# Editing a minibinder against a putative pre-16S rRNA nuclease

The starting design is an 82-residue helical minibinder whose target is a putative bacterial pre-16S rRNA nuclease, or possibly one domain of it. All structures and binding outcomes here come from computational prediction, and none from an assay.

Target sequence: MPDPGNRRLLAFDFGTRRIGVASGQEMLGTGQPLAMLPARDGIPDWQQIEALLADWQPDIVLVGLPLNMDDTENEMCARARKFGKRLHGRYHVTVEMVDERLTSYEAKGEVMAGGGSRDFGRHGVDDRAAVLILETWCREQAG

Starting binder: QSPEVRQIMEAFRQMVERLAKNPNPSDARAERMMRVYIDQVVRKLRRMGYPEYAEEFRERMEEYIPEVLEERRRFKEEAERQ

Modelled complex:
């Protein structure tokens, strides 16, 4: 088991049609997008998920939780939590939910400037959302 | 060398070592993973205010990629022979 603060990370930006994936390392606190997986009603091709886990061997998996601003959960939160439970049940990976409302403006600016498309591609899909989830979690762990 | 930079380099070394011992990705995918690891370190070094050092790191480690792939192949051969 790796030392605290040195954990390998995969982060998922869950959606019913697409699931964004990013890789990172806890001590570095930086992420890179890996993939945008197609999903059908929130169900991905689990073989694609399995291949990512086999390649990247994360110590912990992060899943975004799109809470309402009043701290209540909505239907998408329930679906994201179910996705996390499926990851844990299928692959026995440690899963943590990450509050998406905690994304910092500084992290967003850096992701947009440092290598992400400023317009997130022509489709309007944010291929950097999983990176933001990952880096938010890293910030919450660091003092 | 600052203690933080040393910790970053050790984290990178561990990621590369783990990749060298992981038979699952193809050589092409392993090279892509190596580039992802390099990018993660480059972004950290830039965030710390060392953009020139970050680019030097990128150039040096990209030149090292073939050695990592060769190390992977040797490890896979050794594992197959028990």
């Amino acid at each position: 088991m790796p030392d605290p603060g040195n954990r390998r990370l995969l982060a998922f930006d869950f959606g019913t049609r697409r699931i964004g994936v990013a890789s990172g390392q806890e001590m570095l606190g930086t992420g890179q997008p890996l993939a945008m997986l197609p999903a059908r009603d929130g169900i991905p091709d689990w073989q694609q998920i399995e291949a990512l886990l086999a390649d990247w061997q994360p110590d912990i998996v992060l899943v975004g939780l799109p809470l309402n601003m009043d701290d209540t959960e909505n239907e998408m939160c329930a679906r994201a939590r179910k996705f996390g439970k499926r990851l844990h049940g299928r692959y026995h990976v440690t899963v943590e939910m990450v509050d998406e409302r905690l994304t910092s403006y500084e992290a967003k600016g850096e992701v947009m400037a440092g290598g992400g498309s400023r317009d997130f591609g022509r489709h309007g899909v944010d291929d950097r959302a999983a990176v933001l989830i990952l880096e938010t979690w890293c910030r919450e762990q660091a003092g | 060398q600052s203690p933080e930079v040393r910790q970053i380099m050790e984290a990178f070394r561990q990621m590369v070592e783990r990749l060298a011992k992981n038979p699952n990705p193809s050589d092409a995918r392993a090279e892509r993973m190596m580039r992802v690891y390099i990018d993660q370190v480059v972004r950290k070094l830039r965030r710390m205010g060392y953009p020139e050092y970050a680019e030097e790191f990128r150039e040096r480690m990209e030149e090292y990629i073939p050695e990592v792939l060769e190390e992977r192949r040797r490890f896979k051969e050794e594992a197959e022979r028990q």

The binder's first helix lies against target N6, R8, Q25, M27 and L28. The following loop reaches A54 and D55, on a target helix. The binder's second helix runs from target D55 and W56 across a stretch of strand between S23 and L34, ending near E110 and E135.

Each mutant is compared with the reference, the best design up to that point. Edits always name binder residues.

## Q40→E

Binder Q40, in the second helix, lies against target G24 and hydrogen-bonds to S23 and, through its backbone, to T30. The edit is predicted to strengthen binding, and the mutant becomes the reference.

E40 keeps those partners, adding a salt bridge to target R8 and a hydrogen bond to the G24 backbone. Binder R18, previously close to the like-charged R8, now engages target D59 and the Q57 backbone. Better charge pairing around R8 probably explains the gain.

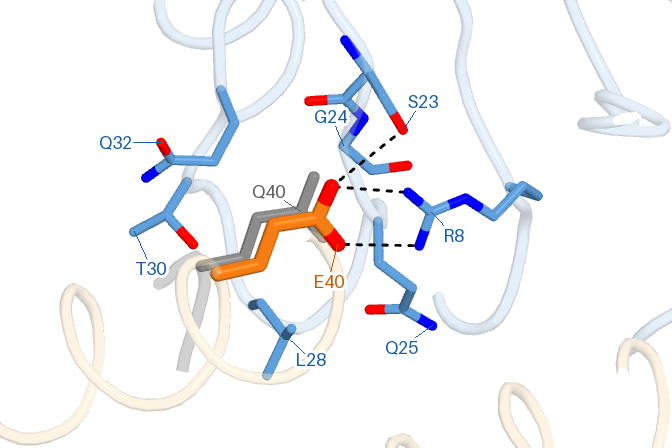
Q40→E near target R8, S23, G24 and T30, with the old side chain gray, the new one orange and target residues blue. Each close-up shows one of several predicted models, with close polar atoms joined by dashes; the text follows the consensus of the predictions, so the two can differ.

## R43→E

Binder R43 touches target T30, hydrogen-bonds to the G31 backbone and forms a salt bridge with E135, but also sits near positively charged R128. Reversing its charge is computed to be favorable, and E43 is carried forward.

The glutamate retains only the T30 contact, and binder R47 loses its salt bridge to target E110. Relief from repulsion by R128 may outweigh these losses.

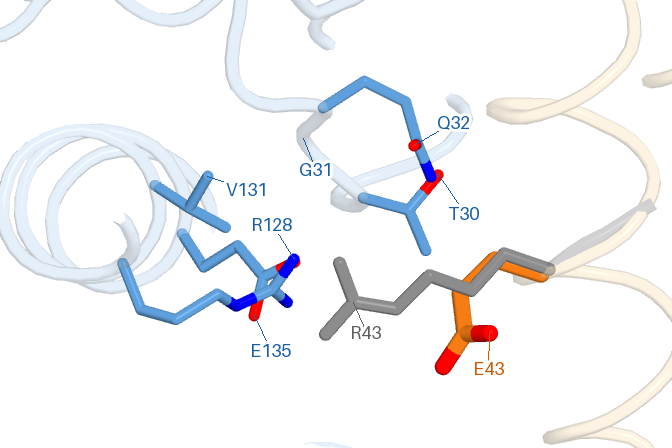
R43→E with target T30, G31, R128 and E135.

## V41→Y

Binder V41, in the second helix, rests against target L28. The tyrosine mutant is far inferior by the score and is discarded.

Y41 still touches L28, but binder I8 loses that residue and binder V36 loses target Q32 and L34. The large ring probably needs more room than valine does, displacing the contacts around it.

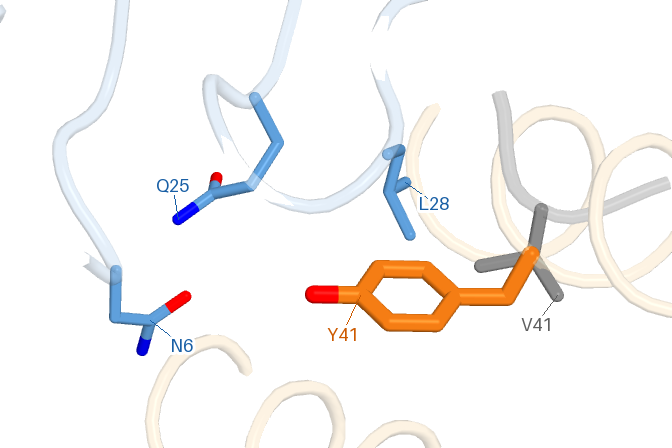
V41→Y with target N6, Q25 and L28.

## Q7→M/Y37→D/E40→L

Binder Q7 only grazes target M27, Y37 lies against target R8 and W56, and E40 holds its polar links to R8, S23 and G24. Together the edits are predicted to improve binding, giving a new reference.

M7 rests on target M27, D37 takes over the salt bridge to R8, and L40 fits against G24, T30, G31 and Q32 while keeping the backbone hydrogen bond to T30. Moving the acid plausibly frees position 40 for nonpolar contact with the strand, though this mutant cannot apportion the credit.

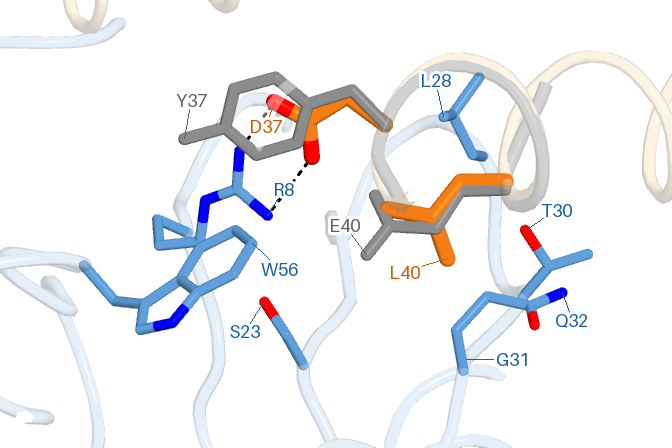
E40→L and Y37→D with target R8, T30, G31, Q32 and W56.

## L40→H

Binder L40 covers target G24 and T30 through Q32. Histidine here is predicted to weaken binding, so leucine stays.

H40 hydrogen-bonds to target T30 and reaches L28, but leaves G24. Binder I8, V36 and D39 lose contacts with target L28, L34 and Q32, respectively. A flat, polar ring seems to fit less well than leucine, despite its hydrogen bonds.

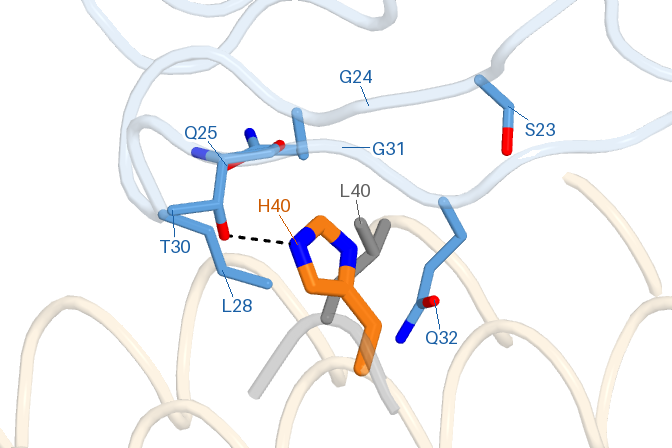
L40→H with target G24, L28, T30, G31 and Q32.

## R29→A/L40→R/V41→S

In the second helix, binder R29 forms a salt bridge with target D55, L40 sits on the strand around T30, and V41 touches L28. The combination is computed to be strongly unfavorable and is dropped.

The model cannot place this binder reliably, so its contacts are unknown. Replacing two adjacent hydrophobic residues, and introducing a positive charge within reach of target R8, are plausible causes.

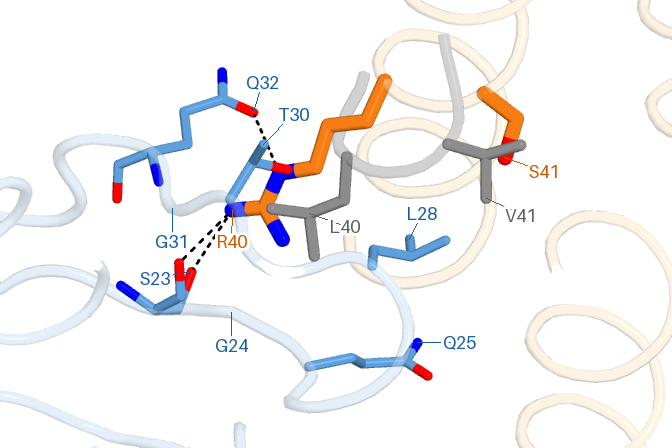
L40→R and V41→S with target G24, L28, T30 and Q32.

## N24→K

Binder N24, in the loop, touches target A54 and hydrogen-bonds to D55. Lysine leaves predicted binding essentially unchanged, and the reference stands.

K24 keeps the A54 contact but makes neither a hydrogen bond nor a salt bridge to D55. Placing a positive charge near an acid does not ensure that they pair.

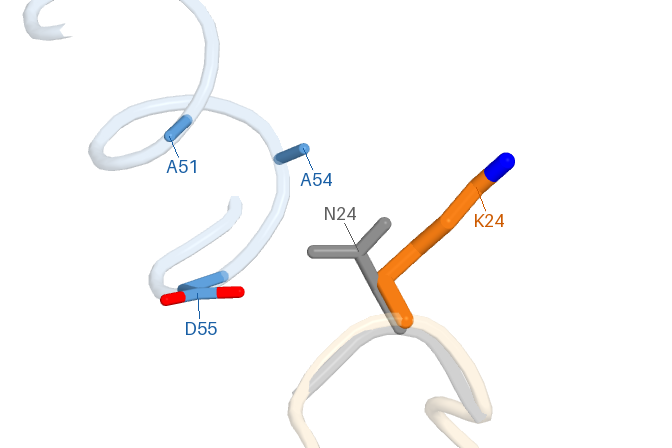
N24→K with target A51, A54 and D55.

## A11→P/R18→K/V36→A

Binder A11 touches target M27, R18 engages Q57 and D59, and V36 nestles against Q32, L34 and W56. These edits are predicted to impair binding severely and are not kept.

No dependable arrangement of the complex emerges. Proline may distort the first helix, lysine offers fewer hydrogen-bond donors than arginine, and alanine fills less space than valine. Any of these could contribute.

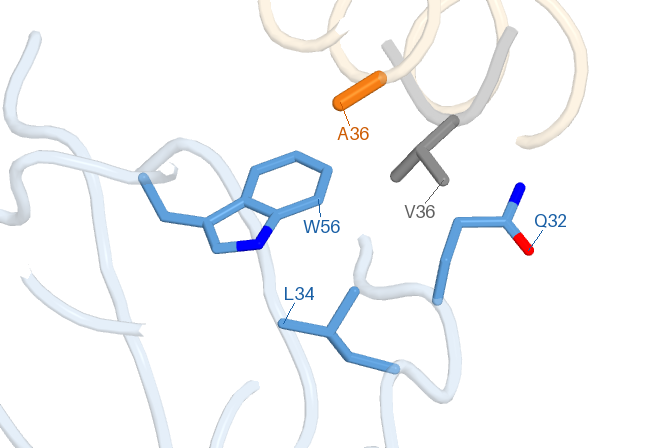
V36→A with target Q32, L34 and W56.

## N24→V

Binder N24 contacts target A54 and D55 from the loop. The valine mutant is about level with the reference by the score, and asparagine is retained.

Like lysine, V24 touches A54 and gives up the hydrogen bond to D55. That bond appears to contribute little.

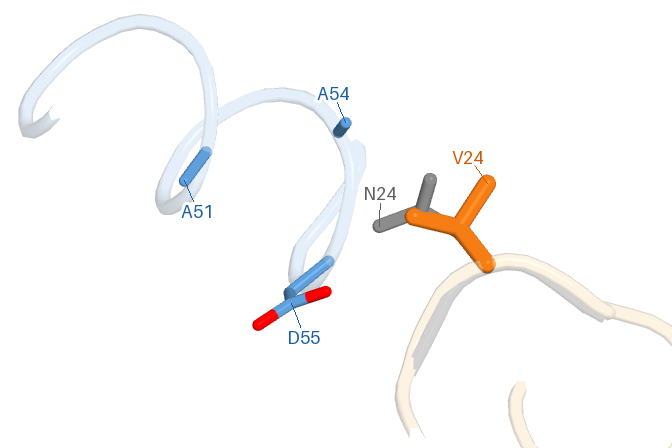
N24→V beside target A54 and D55.

## R29→K

Binder R29 pairs with target D55 near the start of the second helix. Lysine is computed to be neutral and is not adopted.

K29 preserves the salt bridge, so either basic side chain can evidently reach the acid.

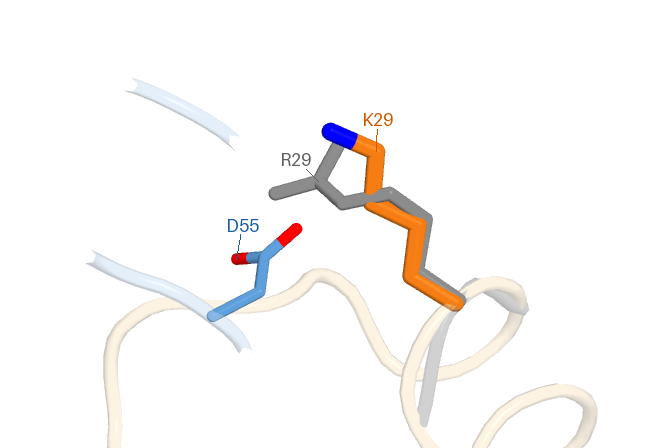
R29→K with target D55.

## R29→I

This edit puts an uncharged, branched side chain in place of binder R29, the salt-bridge partner of target D55. Predicted binding hardly moves, and R29 stays.

I29 only brushes D55. Binder N22 loses its hydrogen bond to the target A54 backbone, while binder Q14 gains one to target D3. The salt bridge seems dispensable, perhaps because water competes well for both charges.

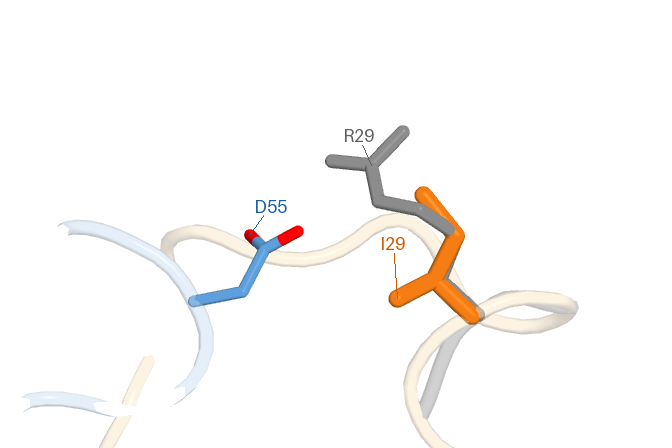
R29→I with target D55.

## V36→N/L40→N/R47→D

Binder V36 and L40 supply nonpolar contacts along the target strand, while R47 touches T30 and pairs with E135, close to R128. By the score, the mutant is greatly inferior, and it is set aside.

N36 hydrogen-bonds to target S23 and N40 to Q32, but most of the old contacts disappear and D47 finds no lasting partner. Binder R18 and N22 also lose their hydrogen bonds to the target backbone. The new polar bonds apparently cannot repay the combined losses.

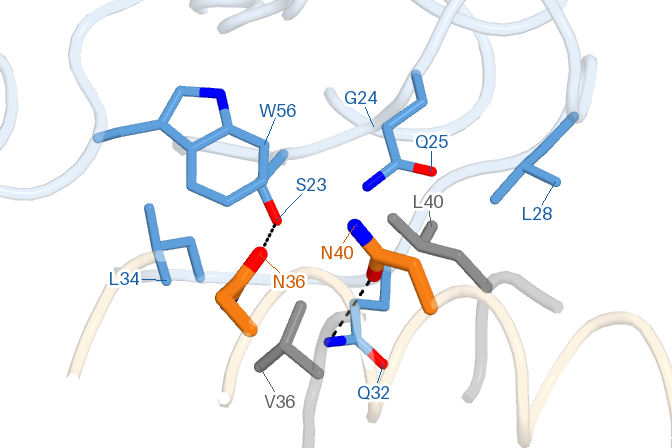
L40→N and V36→N with target S23, Q25, Q32, L34 and W56.

## M7→W

Binder M7, early in the first helix, rests against target M27. Tryptophan makes no appreciable difference to predicted binding, so the reference is unchanged.

W7 keeps M27 and also reaches target P2. This edge of the interface seems to have room for bulk without rewarding it.

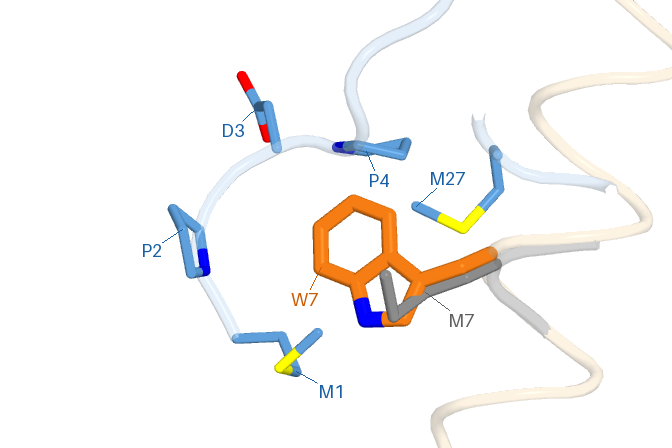
M7→W with target P2 and M27.

## E43→Y

Binder E43 touches only target T30. Tyrosine is predicted to weaken binding sharply and is rejected.

Y43 still touches T30, but farther away binder R18 and N22 lose their hydrogen bonds to the backbone of target Q57, A54 and D55. The local contacts do not explain the result. The ring may shift the binder, or a negative charge near target R128 may matter even without a salt bridge.

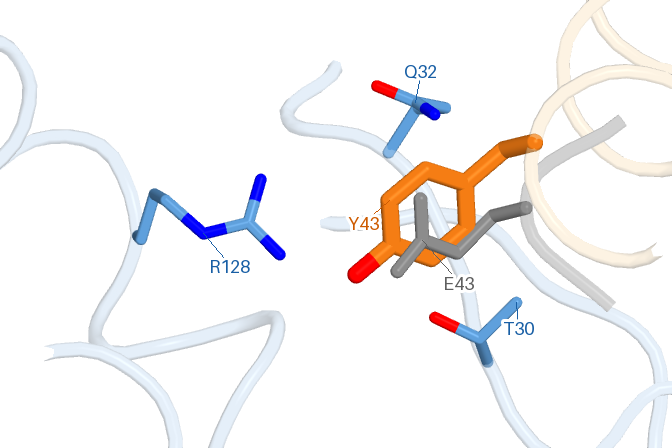
E43→Y with target T30, Q32 and R128.

## Q14→S/R29→A/D39→A

Binder Q14 hydrogen-bonds to target N6, R29 pairs with D55, and D39 lies against Q32. Shortening all three is computed to have little effect, and the edits are not carried forward.

S14 still bonds to N6 and A39 still touches Q32, while A29 scarcely reaches D55. Tolerance of R29→A here suggests that L40→R and V41→S, singly or together, caused the large loss in the earlier mutant containing it.

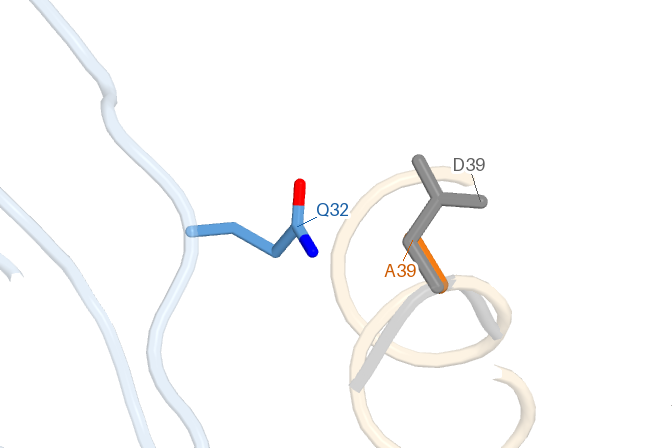
D39→A with target Q32.

## M7→L/N22→D/M33→Q

Binder M7 touches target M27, N22 hydrogen-bonds to the backbone of A54 and D55, and M33 lies against D55 and W56. The set is computed to be highly unfavorable, so the reference holds.

L7 makes only glancing contact with M27, D22 loses both hydrogen bonds, and Q33 retains only W56. Aspartate cannot donate hydrogen bonds as asparagine does and may be repelled by D55. That makes N22→D a reasonable suspect, although it is not tested alone.

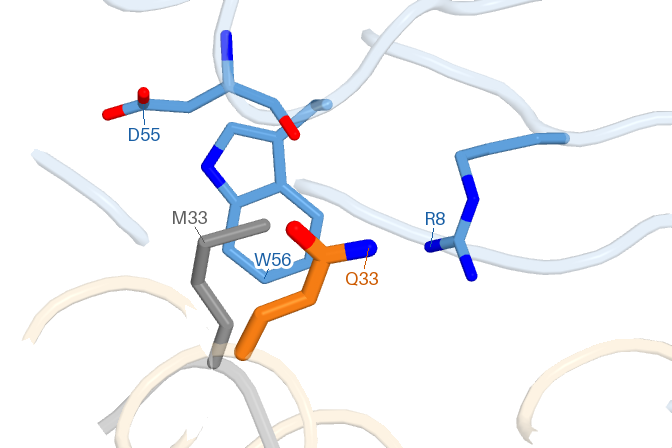
M33→Q with target R8, D55 and W56.

## M7→F/R18→E/E43→V

Binder M7 and E43 touch target M27 and T30, respectively, while R18 bonds to the Q57 backbone and pairs with D59. This mutant is predicted to impair binding and is not retained.

F7 and V43 keep their partners, but E18 has no persistent contact with the target. Charge reversal beside target D59 is a likely cost, though losing the acid at position 43 could also contribute.

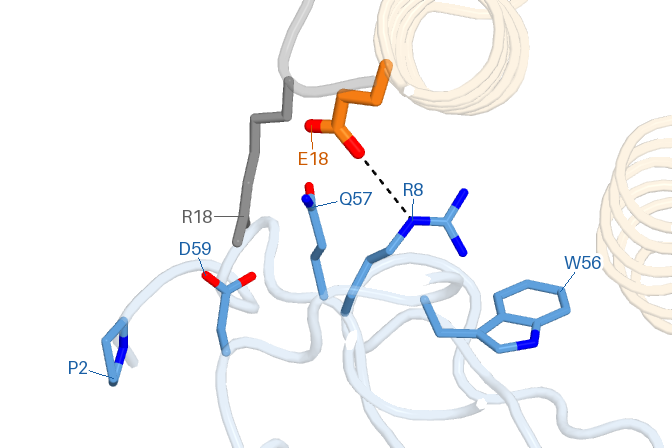
R18→E with target R8, Q57 and D59.

## I8→L

Binder I8, in the first helix, sits against target L28. Its isomer leucine is predicted to weaken binding greatly, and isoleucine stays.

L8 hardly meets L28. Binder M7 loses target M27, and binder R18 and N22 lose hydrogen bonds to the backbone of target Q57 and A54. Because the two side chains are equal in size and similarly hydrophobic, branching probably matters, with isoleucine's shape helping to seat the helix.

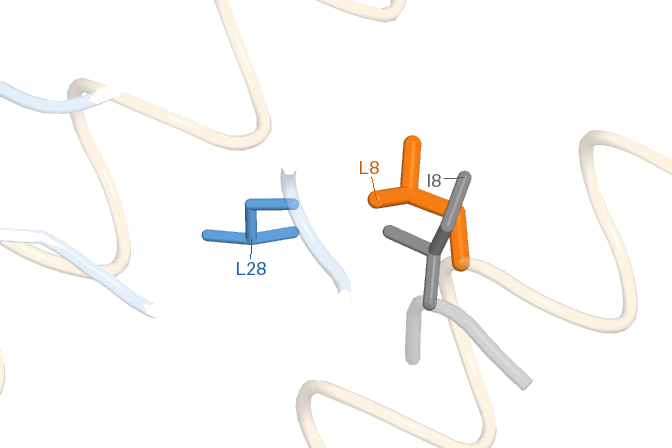
I8→L with target L28.

## M7→Q

This edit restores the starting glutamine where binder M7 touches target M27. The mutant is comparable to the reference by the score, and M7 remains.

Q7 only skims M27, at no evident cost. The earlier gain from Q7→M/Y37→D/E40→L therefore probably comes from the edits at 37 and 40, whose shares remain unresolved.

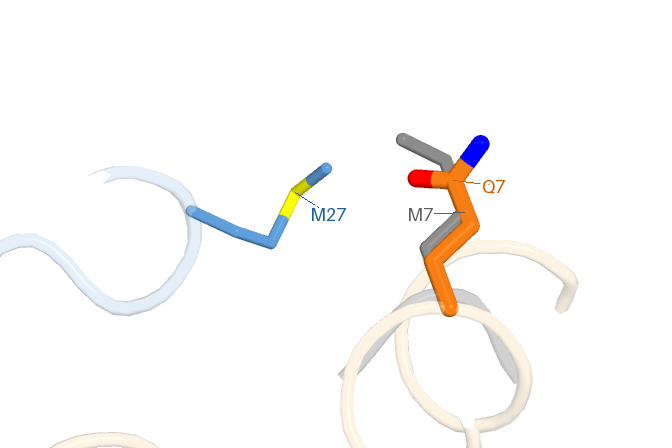
M7→Q with target M27.

## The resulting design

The best design carries Q7→M/Y37→D/Q40→L/R43→E. It is far superior to the starting design by the score, and its interface is predicted with confidence.

Final binder: QSPEVRMIMEAFRQMVERLAKNPNPSDARAERMMRVDIDLVVEKLRRMGYPEYAEEFRERMEEYIPEVLEERRRFKEEAERQ

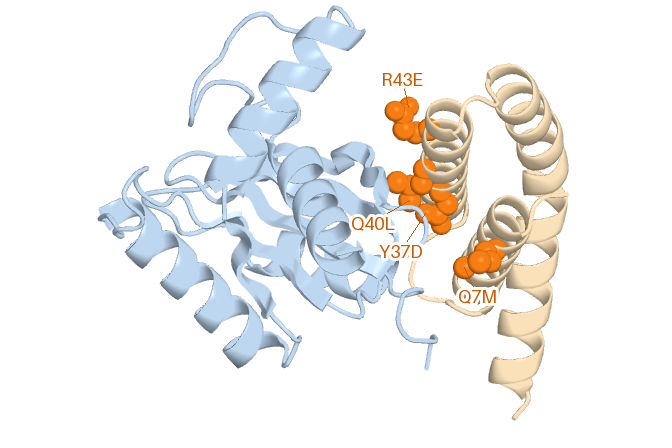
The final complex, with the target pale blue, the binder pale orange and side chains that differ from the start as orange spheres.

## What this target wants from a binder

The predictions favor closely fitted nonpolar side chains at the center: binder I8 and V41 against target L28, and L40 against G24 and T30 through Q32. Leucine at 8, tyrosine at 41 and histidine at 40 each lower predicted binding. Binder V36 and M33 extend this surface to target W56, although they are edited only in combinations.

Around that center, the predictions favor an acid facing target R8, supplied by binder D37 or earlier by E40, and glutamate rather than arginine or tyrosine at 43, near target R128. Binder R18 beside target D59 and the hydrogen-bond donor N22 beside the A54 and D55 backbone also look worth keeping, on less direct evidence.

Binder positions 7, 24 and 29 accept varied side chains, and 14 and 39 appear to tolerate smaller ones. The edits to avoid, by these predictions, are those that alter the shape of the central side chains, trade their nonpolar contacts for scattered hydrogen bonds, or set like charges against each other.